# Substitutions in a minibinder against an archaeal pyrophosphatase

The starting design is an 88-residue minibinder that rests two helices, the loop between them and its N-terminal tail against an archaeal non-canonical purine NTP pyrophosphatase.

Target sequence: MFHTGRTKIFLVTANKHKMEEMSRIMSEYGFHLEQKALDIPEPDLGTIENVAEHKARHAYEHLQVPVITEDTGVFFDAYNDFPGLFAKRVYLGIGFEGLLALIKAKENRSARFRTAVCYFDGKMAKVFSGELKGTLLDRLVSVAKDRLPYEKIFVPEGHEKALVDLPIEEKNRISHRSEATRKLAEWLLKNQG

Starting design: MLRTPKNRELYDLVDKLLDKLIAFFLLSLGDPNKGQPRFKKIFGKFSFRAEELIKEGKSNEETKKELKEEYKKALEDIKKLIEEAKKE

Folding the sequences together gives this model.
């Protein structure tokens, strides 16, 4: 049975910054997100794409309306894409001091953020990914800002400032989360009608 | 499975133990490239087993005891990994 009232979509996140970024982009395409915080355990195995889909399917089981979930990782080239999806746990375990020590130990400072977003409506799961390449800093900047920790040590390709210091409009234009969200929005628009 | 008020305490313990495993690995080797595939296998085994223990539905006290026992096994496996990596 087709669900005829599919203009309301829940973004399943407790993170206000993710909600703000993704909601703004989706509204450009005429879609309105509602935020819903569900405490879904995230499996530590696999890819960010698999985690996003896992969360979407479990969120749908509880909400029974179309959902969007996301998962983000930070991938250091010098460490064979470590920390990857472990980024949060690594930060919580060794802090910025430990991260800076890892960064200083290698000449290759190349890294990337990746986000996977998943849409699930009970019948079809569709995953989209976005990427932002850049360079790691060997020191913290803008320590006092209430932003995601890895944004304080990452300078996007083509920029001189850390991601945490970019104006929100510019961040939204280039970010890994925005890229993934735009792909999803474009897909939704085409499949509406 | 969602984290509920009943099982949140157990998942909080699992998160703390996972964070401790990662910290021990990184602080002991200093370069995650030296043991990353083996560490991921040990980490994943513990994480999977922890989820199964929580799903069994025993008391939180019994489950915490079993989680700590599984953590000790994972820690021993990481100690072996570290010792072997130092021979390389």
């Amino acid at each position: 049975m087709f669900h005829t009232g599919r203009t309301k979509i829940f973004l399943v996140t407790a993170n206000k910054h993710k909600m703000e970024e993704m909601s703004r982009i989706m509204s450009e395409y005429g879609f309105h997100l509602e935020q819903k915080a569900l405490d879904i355990p995230e499996p530590d195995l696999g890819t960010i794409e698999n985690v996003a889909e896992h969360k979407a399917r479990h969120a749908y089981e509880h909400l029974q309306v179309p959902v969007i979930t996301e998962d983000t990782g930070v991938f250091f080239d010098a460490y064979n894409d470590f920390p990857g999806l472990f980024a949060k746990r690594v930060y919580l375990g060794i802090g910025f001091e430990g991260l800076l020590a890892l960064i200083k130990a290698k000449e290759n400072r190349s890294a990337r953020f990746r986000t996977a977003v998943c849409y699930f409506d009970g019948k079809m799961a569709k995953v989209f990914s976005g990427e932002l390449k850049g360079t790691l800093l060997d020191r913290l900047v803008s320590v006092a800002k209430d932003r995601l920790p890895y944004e304080k040590i990452f300078v996007p390709e083509g920029h001189e400032k850390a991601l945490v210091d970019l104006p929100i409009e510019e961040k939204n234009r280039i970010s890994h989360r925005s890229e993934a969200t735009r792909k999803l929005a474009e897909w939704l628009l085409k499949n509406q009608g | 499975m969602l984290r509920t008020p009943k099982n949140r305490e157990l998942y909080d313990l699992v998160d703390k133990l996972l964070d401790k495993l990662i910290a021990f690995f990184l602080l002991s080797l200093g370069d995650p490239n030296k043991g990353q595939p083996r560490f991921k296998k040990i980490f994943g085994k513990f994480s999977f087993r922890a989820e199964e223990l929580i799903k069994e539905g025993k008391s939180n006290e019994e489950t915490k005891k079993e989680l700590k026992e599984e953590y000790k096994k994972a820690l021993e496996d990481i100690k072996k990994l570290i010792e072997e990596a130092k021979k390389e």

The binder's tail runs beside target residues L38 to P41. Helix 1 lies against the target helix bearing R89, V90, G93 and I94. The connecting loop meets the target around Y79, F82, L102 and K106, and helix 2 reaches the target's F86 and D44.

Every structure and change in binding described here is predicted, not measured. Each step makes one substitution in the binder and compares the result with the reference, the best design up to that point.

## P32I

P32, in the binder's connecting loop, nestles against the target's Y79, F82 and L102. Does P32I make the binder stick better?

No, predicted binding is worse. Isoleucine keeps the aromatic contacts but loses L102, and binder N33 loses its hydrogen bond to target N80. Proline's ring may hold the loop in a shape that also positions its neighbour.

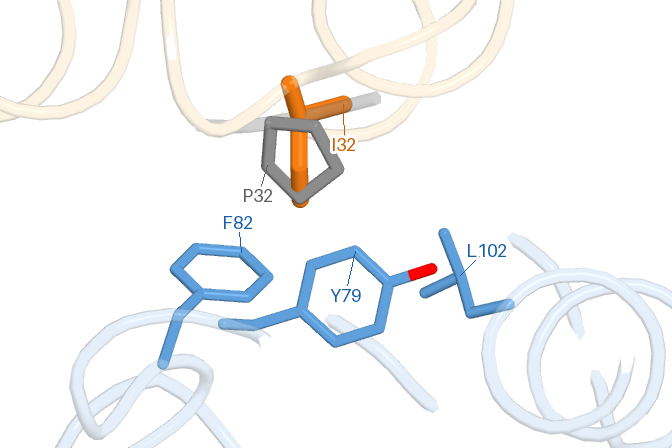
P32I beside target Y79, F82 and L102, with the old side chain gray, the new one orange and target residues blue. Only one of the repeated predictions is pictured each time, with dashes for its possible hydrogen bonds; the text follows the consensus of the predictions, so the two can differ.

## L2K

L2, in the binder's tail, leans on the target's L38, I40 and H62. What does L2K do to affinity?

It lowers the predicted affinity. Lysine retains only H62, and the backbone hydrogen bond between binder R3 and target D39 disappears. A charged side chain probably anchors the tail poorly on this largely nonpolar patch.

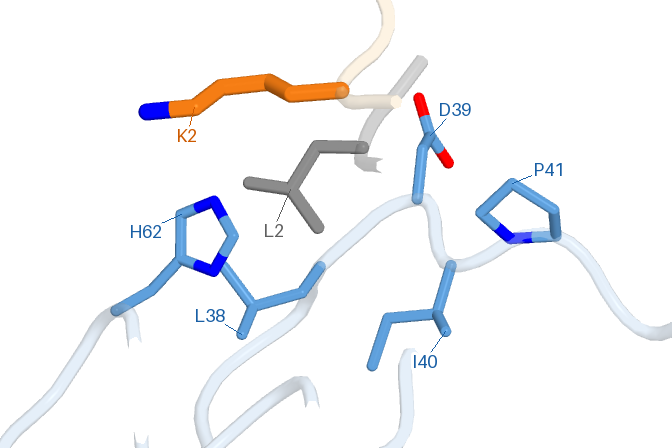
L2K with target L38, D39, I40, P41 and H62.

## P32Q

The reference still has its loop proline against target Y79, F82 and L102. Does the P32Q variant gain or lose affinity?

It loses a great deal of predicted affinity. The binder can no longer be placed reliably, so its new contacts are unknown. A flexible, polar glutamine plausibly supplies neither proline's rigidity nor its compact nonpolar surface.

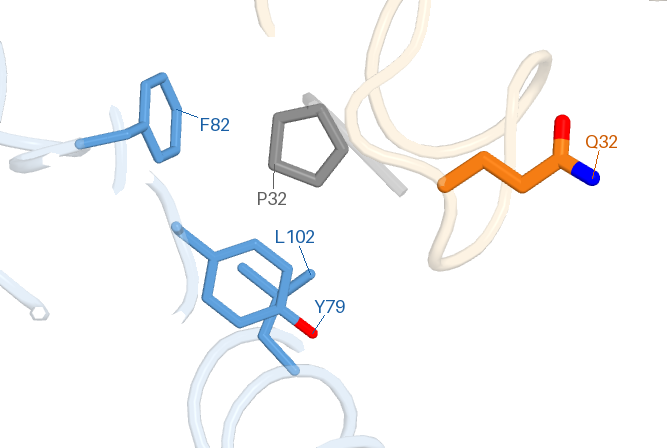
P32Q laid onto the earlier design's pose, with target Y79, F82 and L102.

## D31S

D31, in the same binder loop, forms a salt bridge with the target's K106. Should D31S be avoided?

Yes, modelled binding drops. Serine loses the bridge and only grazes target Y79 and L102, while binder P32 slips off L102 and binder N33 loses its bond to target N80. The charge pair seems to help tether the loop.

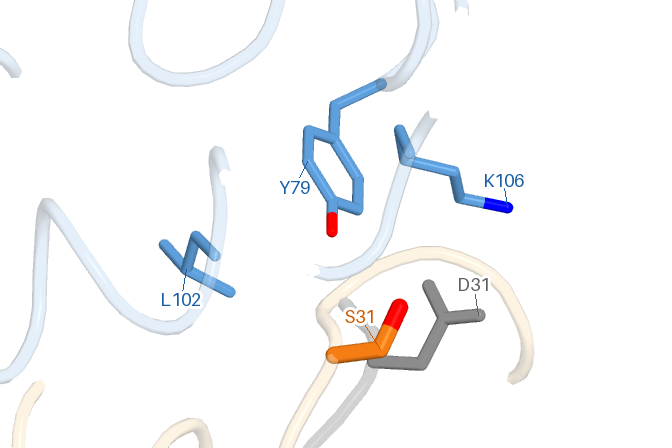
D31S with target Y79, L102 and K106.

## A23H

A23, on the binder's helix 1, sits against the target's G93. What is the verdict on A23H?

It is neutral: predicted binding is about the same, and alanine stays. Histidine forms a hydrogen bond to the G93 backbone, and binder F39 gains contact with target F86. These additions do not explain the lack of improvement.

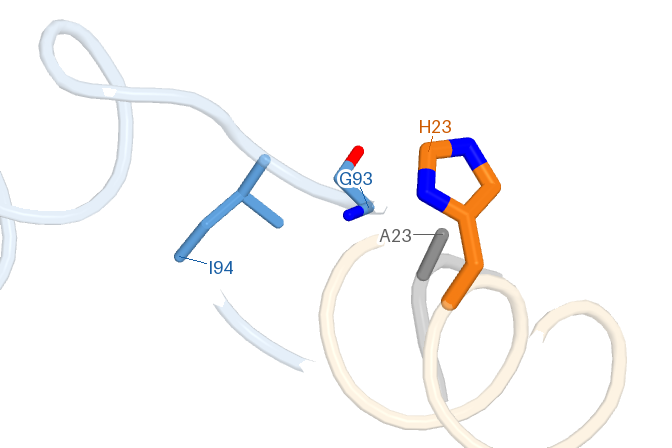
A23H with target G93 and I94.

## L26V

L26, on helix 1, touches the target's hydrophobic F82, V90 and I94. Does the L26V variant bind more poorly than the reference, or more strongly?

It is predicted to bind more strongly and becomes the reference. Valine keeps F82 and I94 and trades V90 for target L102. The shorter, branched side chain may fit this patch more snugly while remaining nonpolar.

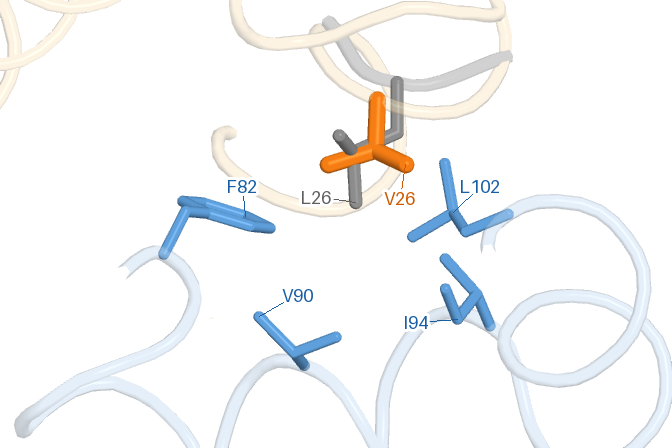
L26V with target F82, V90, I94 and L102.

## L2F

In the new reference, the tail's L2 contacts target I40 and H62. Does L2F help the binder hold on?

No, computed binding stays roughly where it was, and leucine is retained. Phenylalanine keeps both contacts and adds target H58. Taken with L2K, this suggests that hydrophobic character matters more here than extra size.

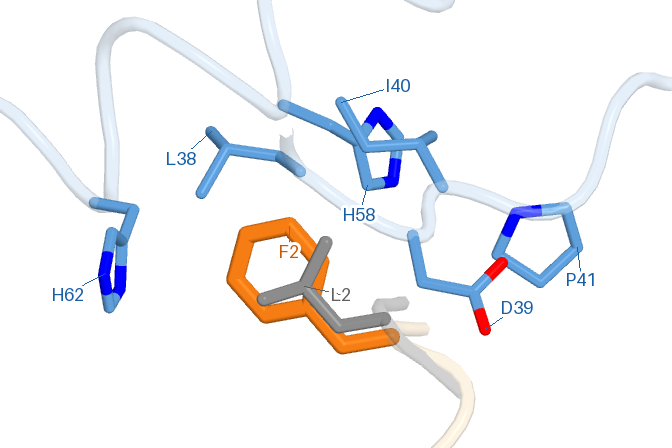
L2F with target L38 to P41, H58 and H62.

## D19N

D19, on helix 1, makes a salt bridge with the target's R89. How does D19N affect affinity?

It raises the predicted affinity and joins L26V in the reference. Asparagine hydrogen-bonds to R89 and also lies against it. Because binder D15 already pairs with that arginine, a neutral amide may keep a useful polar contact at a lower cost of shedding water than a second carboxylate.

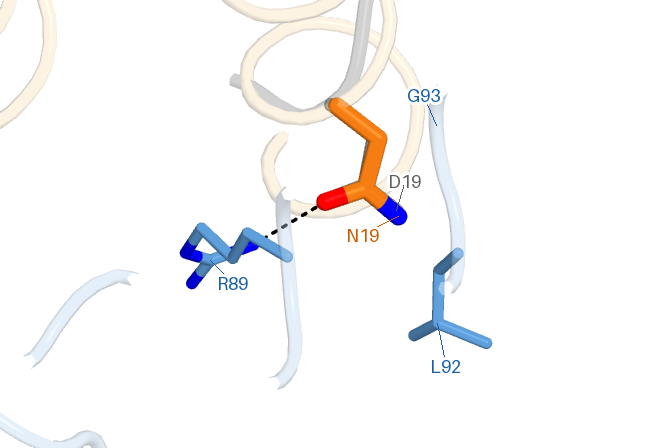
D19N with target R89, L92 and G93.

## P32E

The binder's loop continues to press P32 against target Y79, F82 and L102. Is affinity gained or lost with P32E?

Predicted affinity is lost, by a wide margin. As with glutamine, no dependable bound arrangement emerges. Glutamate probably loosens the loop while bringing a charge to a surface that suits nonpolar groups.

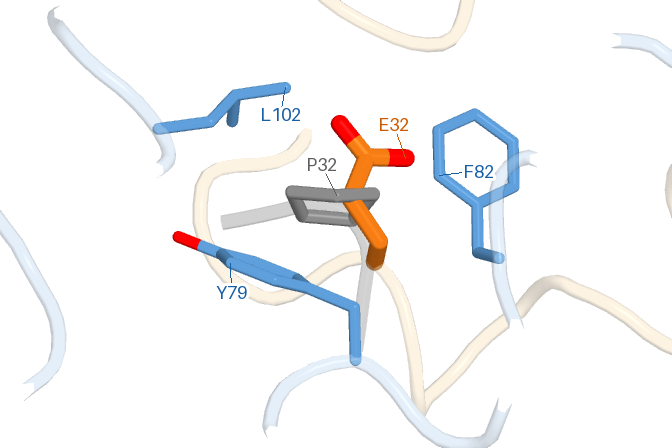
P32E with target Y79, F82 and L102.

## I22T

I22, on helix 1, now rests on the target's F86, R89 and V90. Is I22T a substitution to avoid?

Yes, binding is predicted to weaken. Threonine holds only V90, and new contacts from binder F39 to target F86 and binder F43 to target R89 do not compensate. The smaller, more polar residue likely covers this surface less well.

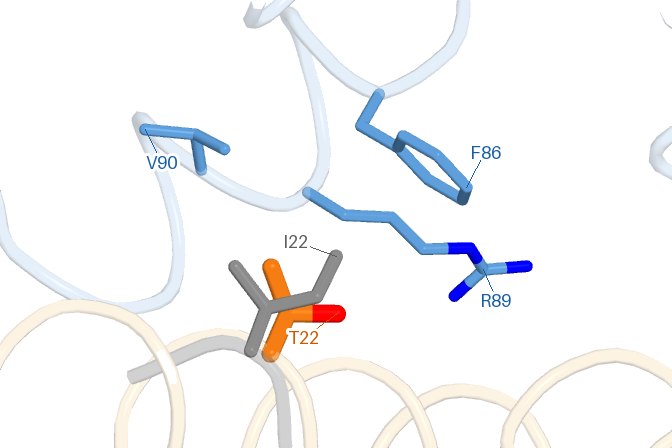
I22T with target F86, R89 and V90.

## D31S alongside L26V and D19N

With helix 1 altered, the loop's D31 still pairs with target K106. What is the verdict on D31S in this setting?

It is unfavourable again, with weaker modelled binding. Serine merely brushes target Y79. This time the neighbouring loop contacts survive, which points to the salt bridge itself as valuable.

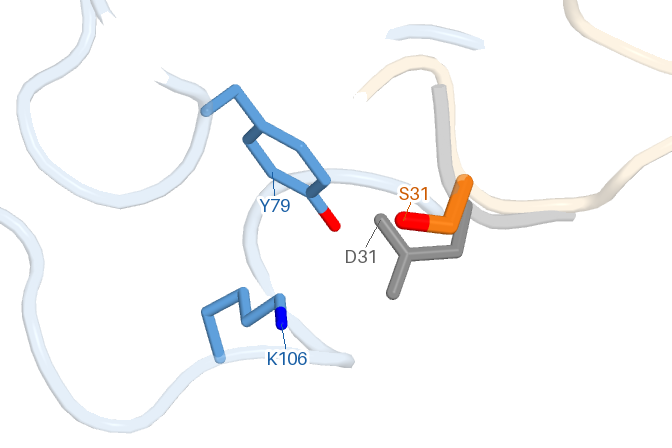
D31S with target Y79 and K106.

## D15V

D15, on helix 1, holds the target's R89 through a salt bridge and a hydrogen bond involving the backbone. Is the D15V variant a weaker or a stronger binder than the reference?

It is predicted to be far weaker. Valine hardly reaches R89, and binder N19 loses its hydrogen bond to that residue too. The aspartate appears both to balance the arginine's charge and to position it for N19.

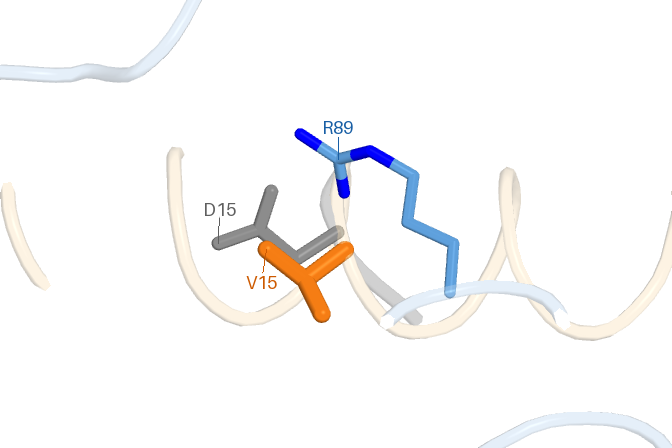
D15V with target R89.

## A23G

The methyl group of A23 on helix 1 still meets target G93. Does A23G make the binder stick better?

Yes, it improves predicted binding, and the reference now carries L26V, D19N and A23G. Glycine only skims target G93 and I94, but binder N19 gains target L92 and binder I22 gains target F82. Removing the methyl may let the helix settle more favourably, despite glycine's usual cost to helix stability. Since histidine is tolerated, simple crowding is unlikely to be the whole explanation.

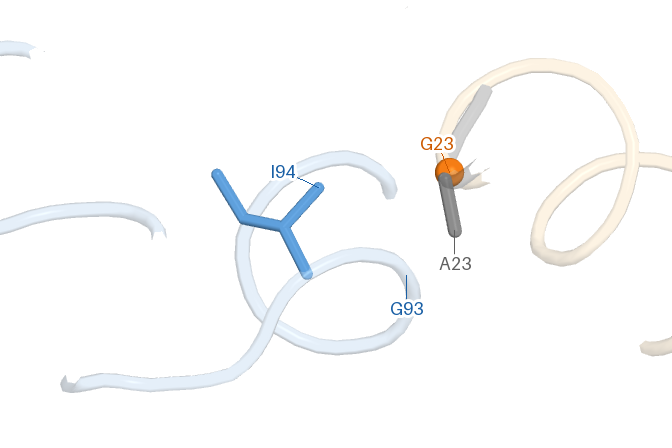
A23G with target G93 and I94.

## L27F

L27, near the end of helix 1, touches the target's I94. What does L27F do to affinity?

It lowers the computed affinity. Phenylalanine keeps I94 and reaches target G98, but binder I22 loses its recently gained contact with target F82. The larger ring may nudge the helix out of its improved seating.

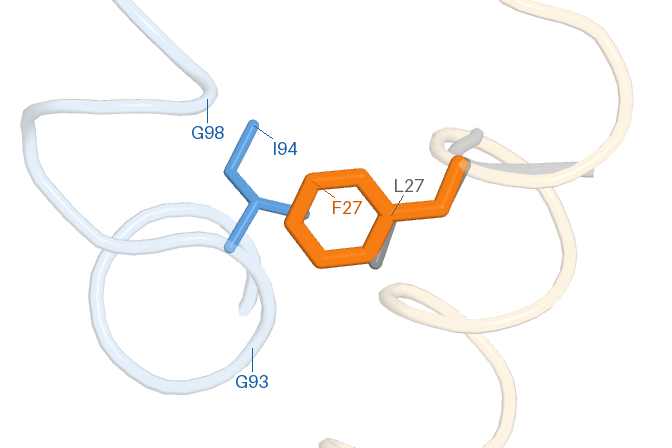
L27F with target G93, I94 and G98.

## N19R

N19, on helix 1, hydrogen-bonds to target R89 and lies against both it and target L92. Does the N19R variant gain or lose affinity?

It suffers a large predicted loss. Arginine still touches both residues, but the hydrogen bond is gone. Binder D15 also loses its backbone hydrogen bond with R89, and binder I22 leaves target F82 and F86. A long, positive side chain beside the target's arginine probably disturbs the area through both repulsion and bulk.

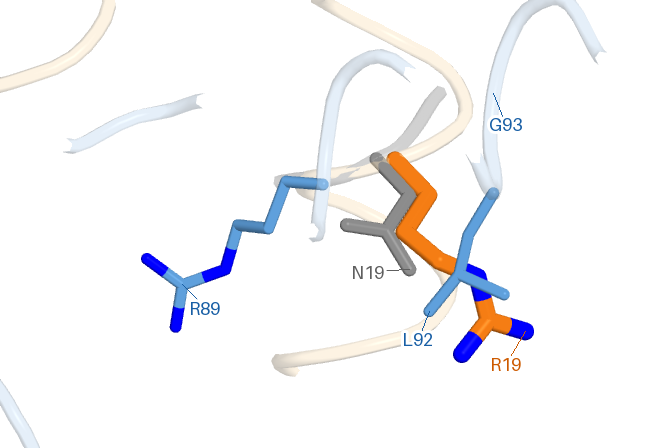
N19R with target R89, L92 and G93.

## D31K

The loop's D31 offers a negative charge to target K106. Should D31K be avoided?

Yes, predicted binding drops sharply. Lysine finds no lasting partner, and hydrogen bonds vanish from binder N33 to target A78 and N80, and from binder Q36 to target Y79. Like charges likely push the loop away, which would explain why reversing the charge costs more than removing it.

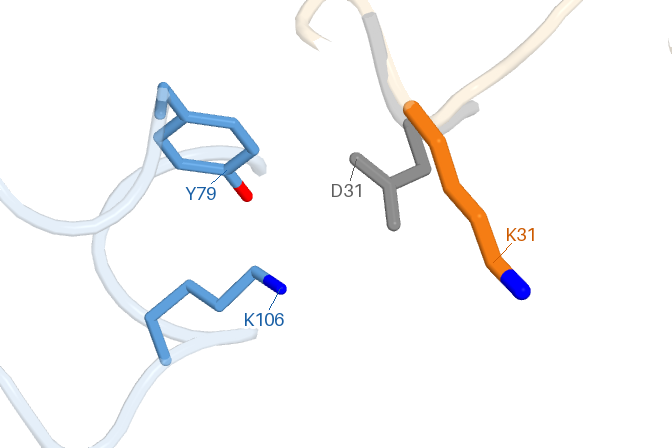
D31K with target Y79 and K106.

## I22R

In the reference, I22 on helix 1 is surrounded by target F82, F86, R89 and V90. How does I22R fare?

Very unfavourably, with much weaker modelled binding. Arginine keeps all but F82, while the binder's tail loses contacts with target I40, P41 and H58. A new salt bridge from binder K40 to target D44 and a hydrogen bond from binder N33 to the target's Y79 backbone do not rescue it. Placing a positive charge in a hydrophobic patch beside R89 may shift the whole binder.

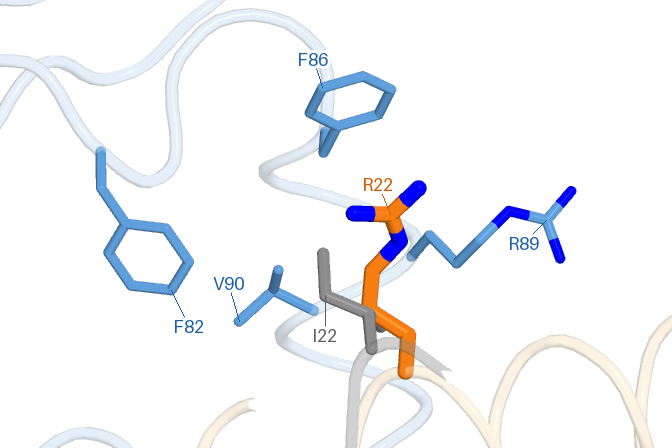
I22R with target F82, F86, R89 and V90.

## Q36L

Q36, on helix 2, hydrogen-bonds to the backbone of target Y79 and leans on target F82. Does the Q36L variant bind less well than the reference, or better?

Neither: predicted binding is comparable, so glutamine stays. Leucine gives up the hydrogen bond but keeps F82. Either that bond contributes little or better nonpolar contact offsets its loss.

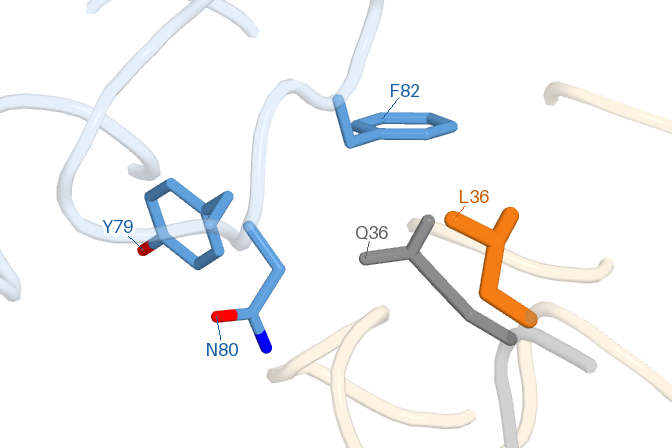
Q36L with target Y79, N80 and F82.

## The resulting design

The best design overall combines D19N, A23G and L26V. It is predicted to bind far better than the starting design, and its interface is modelled with confidence.

Final sequence: MLRTPKNRELYDLVDKLLNKLIGFFVLSLGDPNKGQPRFKKIFGKFSFRAEELIKEGKSNEETKKELKEEYKKALEDIKKLIEEAKKE

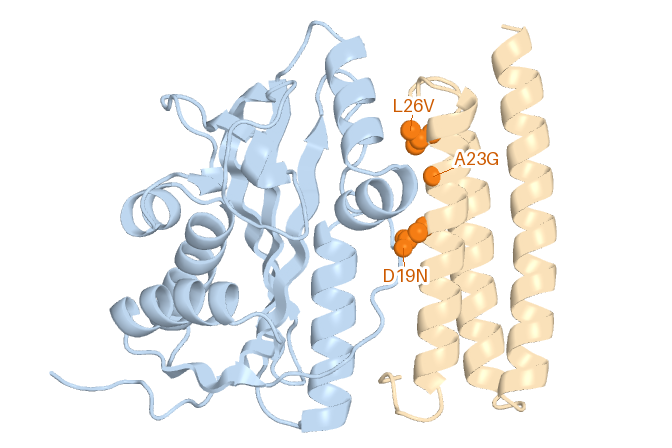
The whole final complex, with the target pale blue, the binder pale orange and the side chains that differ from the start as orange spheres.

## What this target wants from a binder

Along helix 1, the predictions favor modest nonpolar side chains facing the target's F82, F86, V90 and I94: isoleucine at binder position 22, valine at 26 and leucine rather than phenylalanine at 27. Glycine does best of the residues tried at 23, opposite target G93. Around target R89, they favor aspartate at binder position 15 with a neutral asparagine at 19.

In the connecting loop, they favor a negative charge at 31 for target K106, and proline at 32 against target Y79, F82 and L102. The tail does best with a hydrophobic residue at 2, either leucine or phenylalanine, while position 36 accepts glutamine or leucine.

The changes to avoid most, by these predictions, are a positive charge at 19, 22 or 31, a polar or charged replacement for binder P32, and the loss of the acid at 15. Added contacts alone are a poor guide, since a smaller side chain can serve better when it lets its neighbours fit.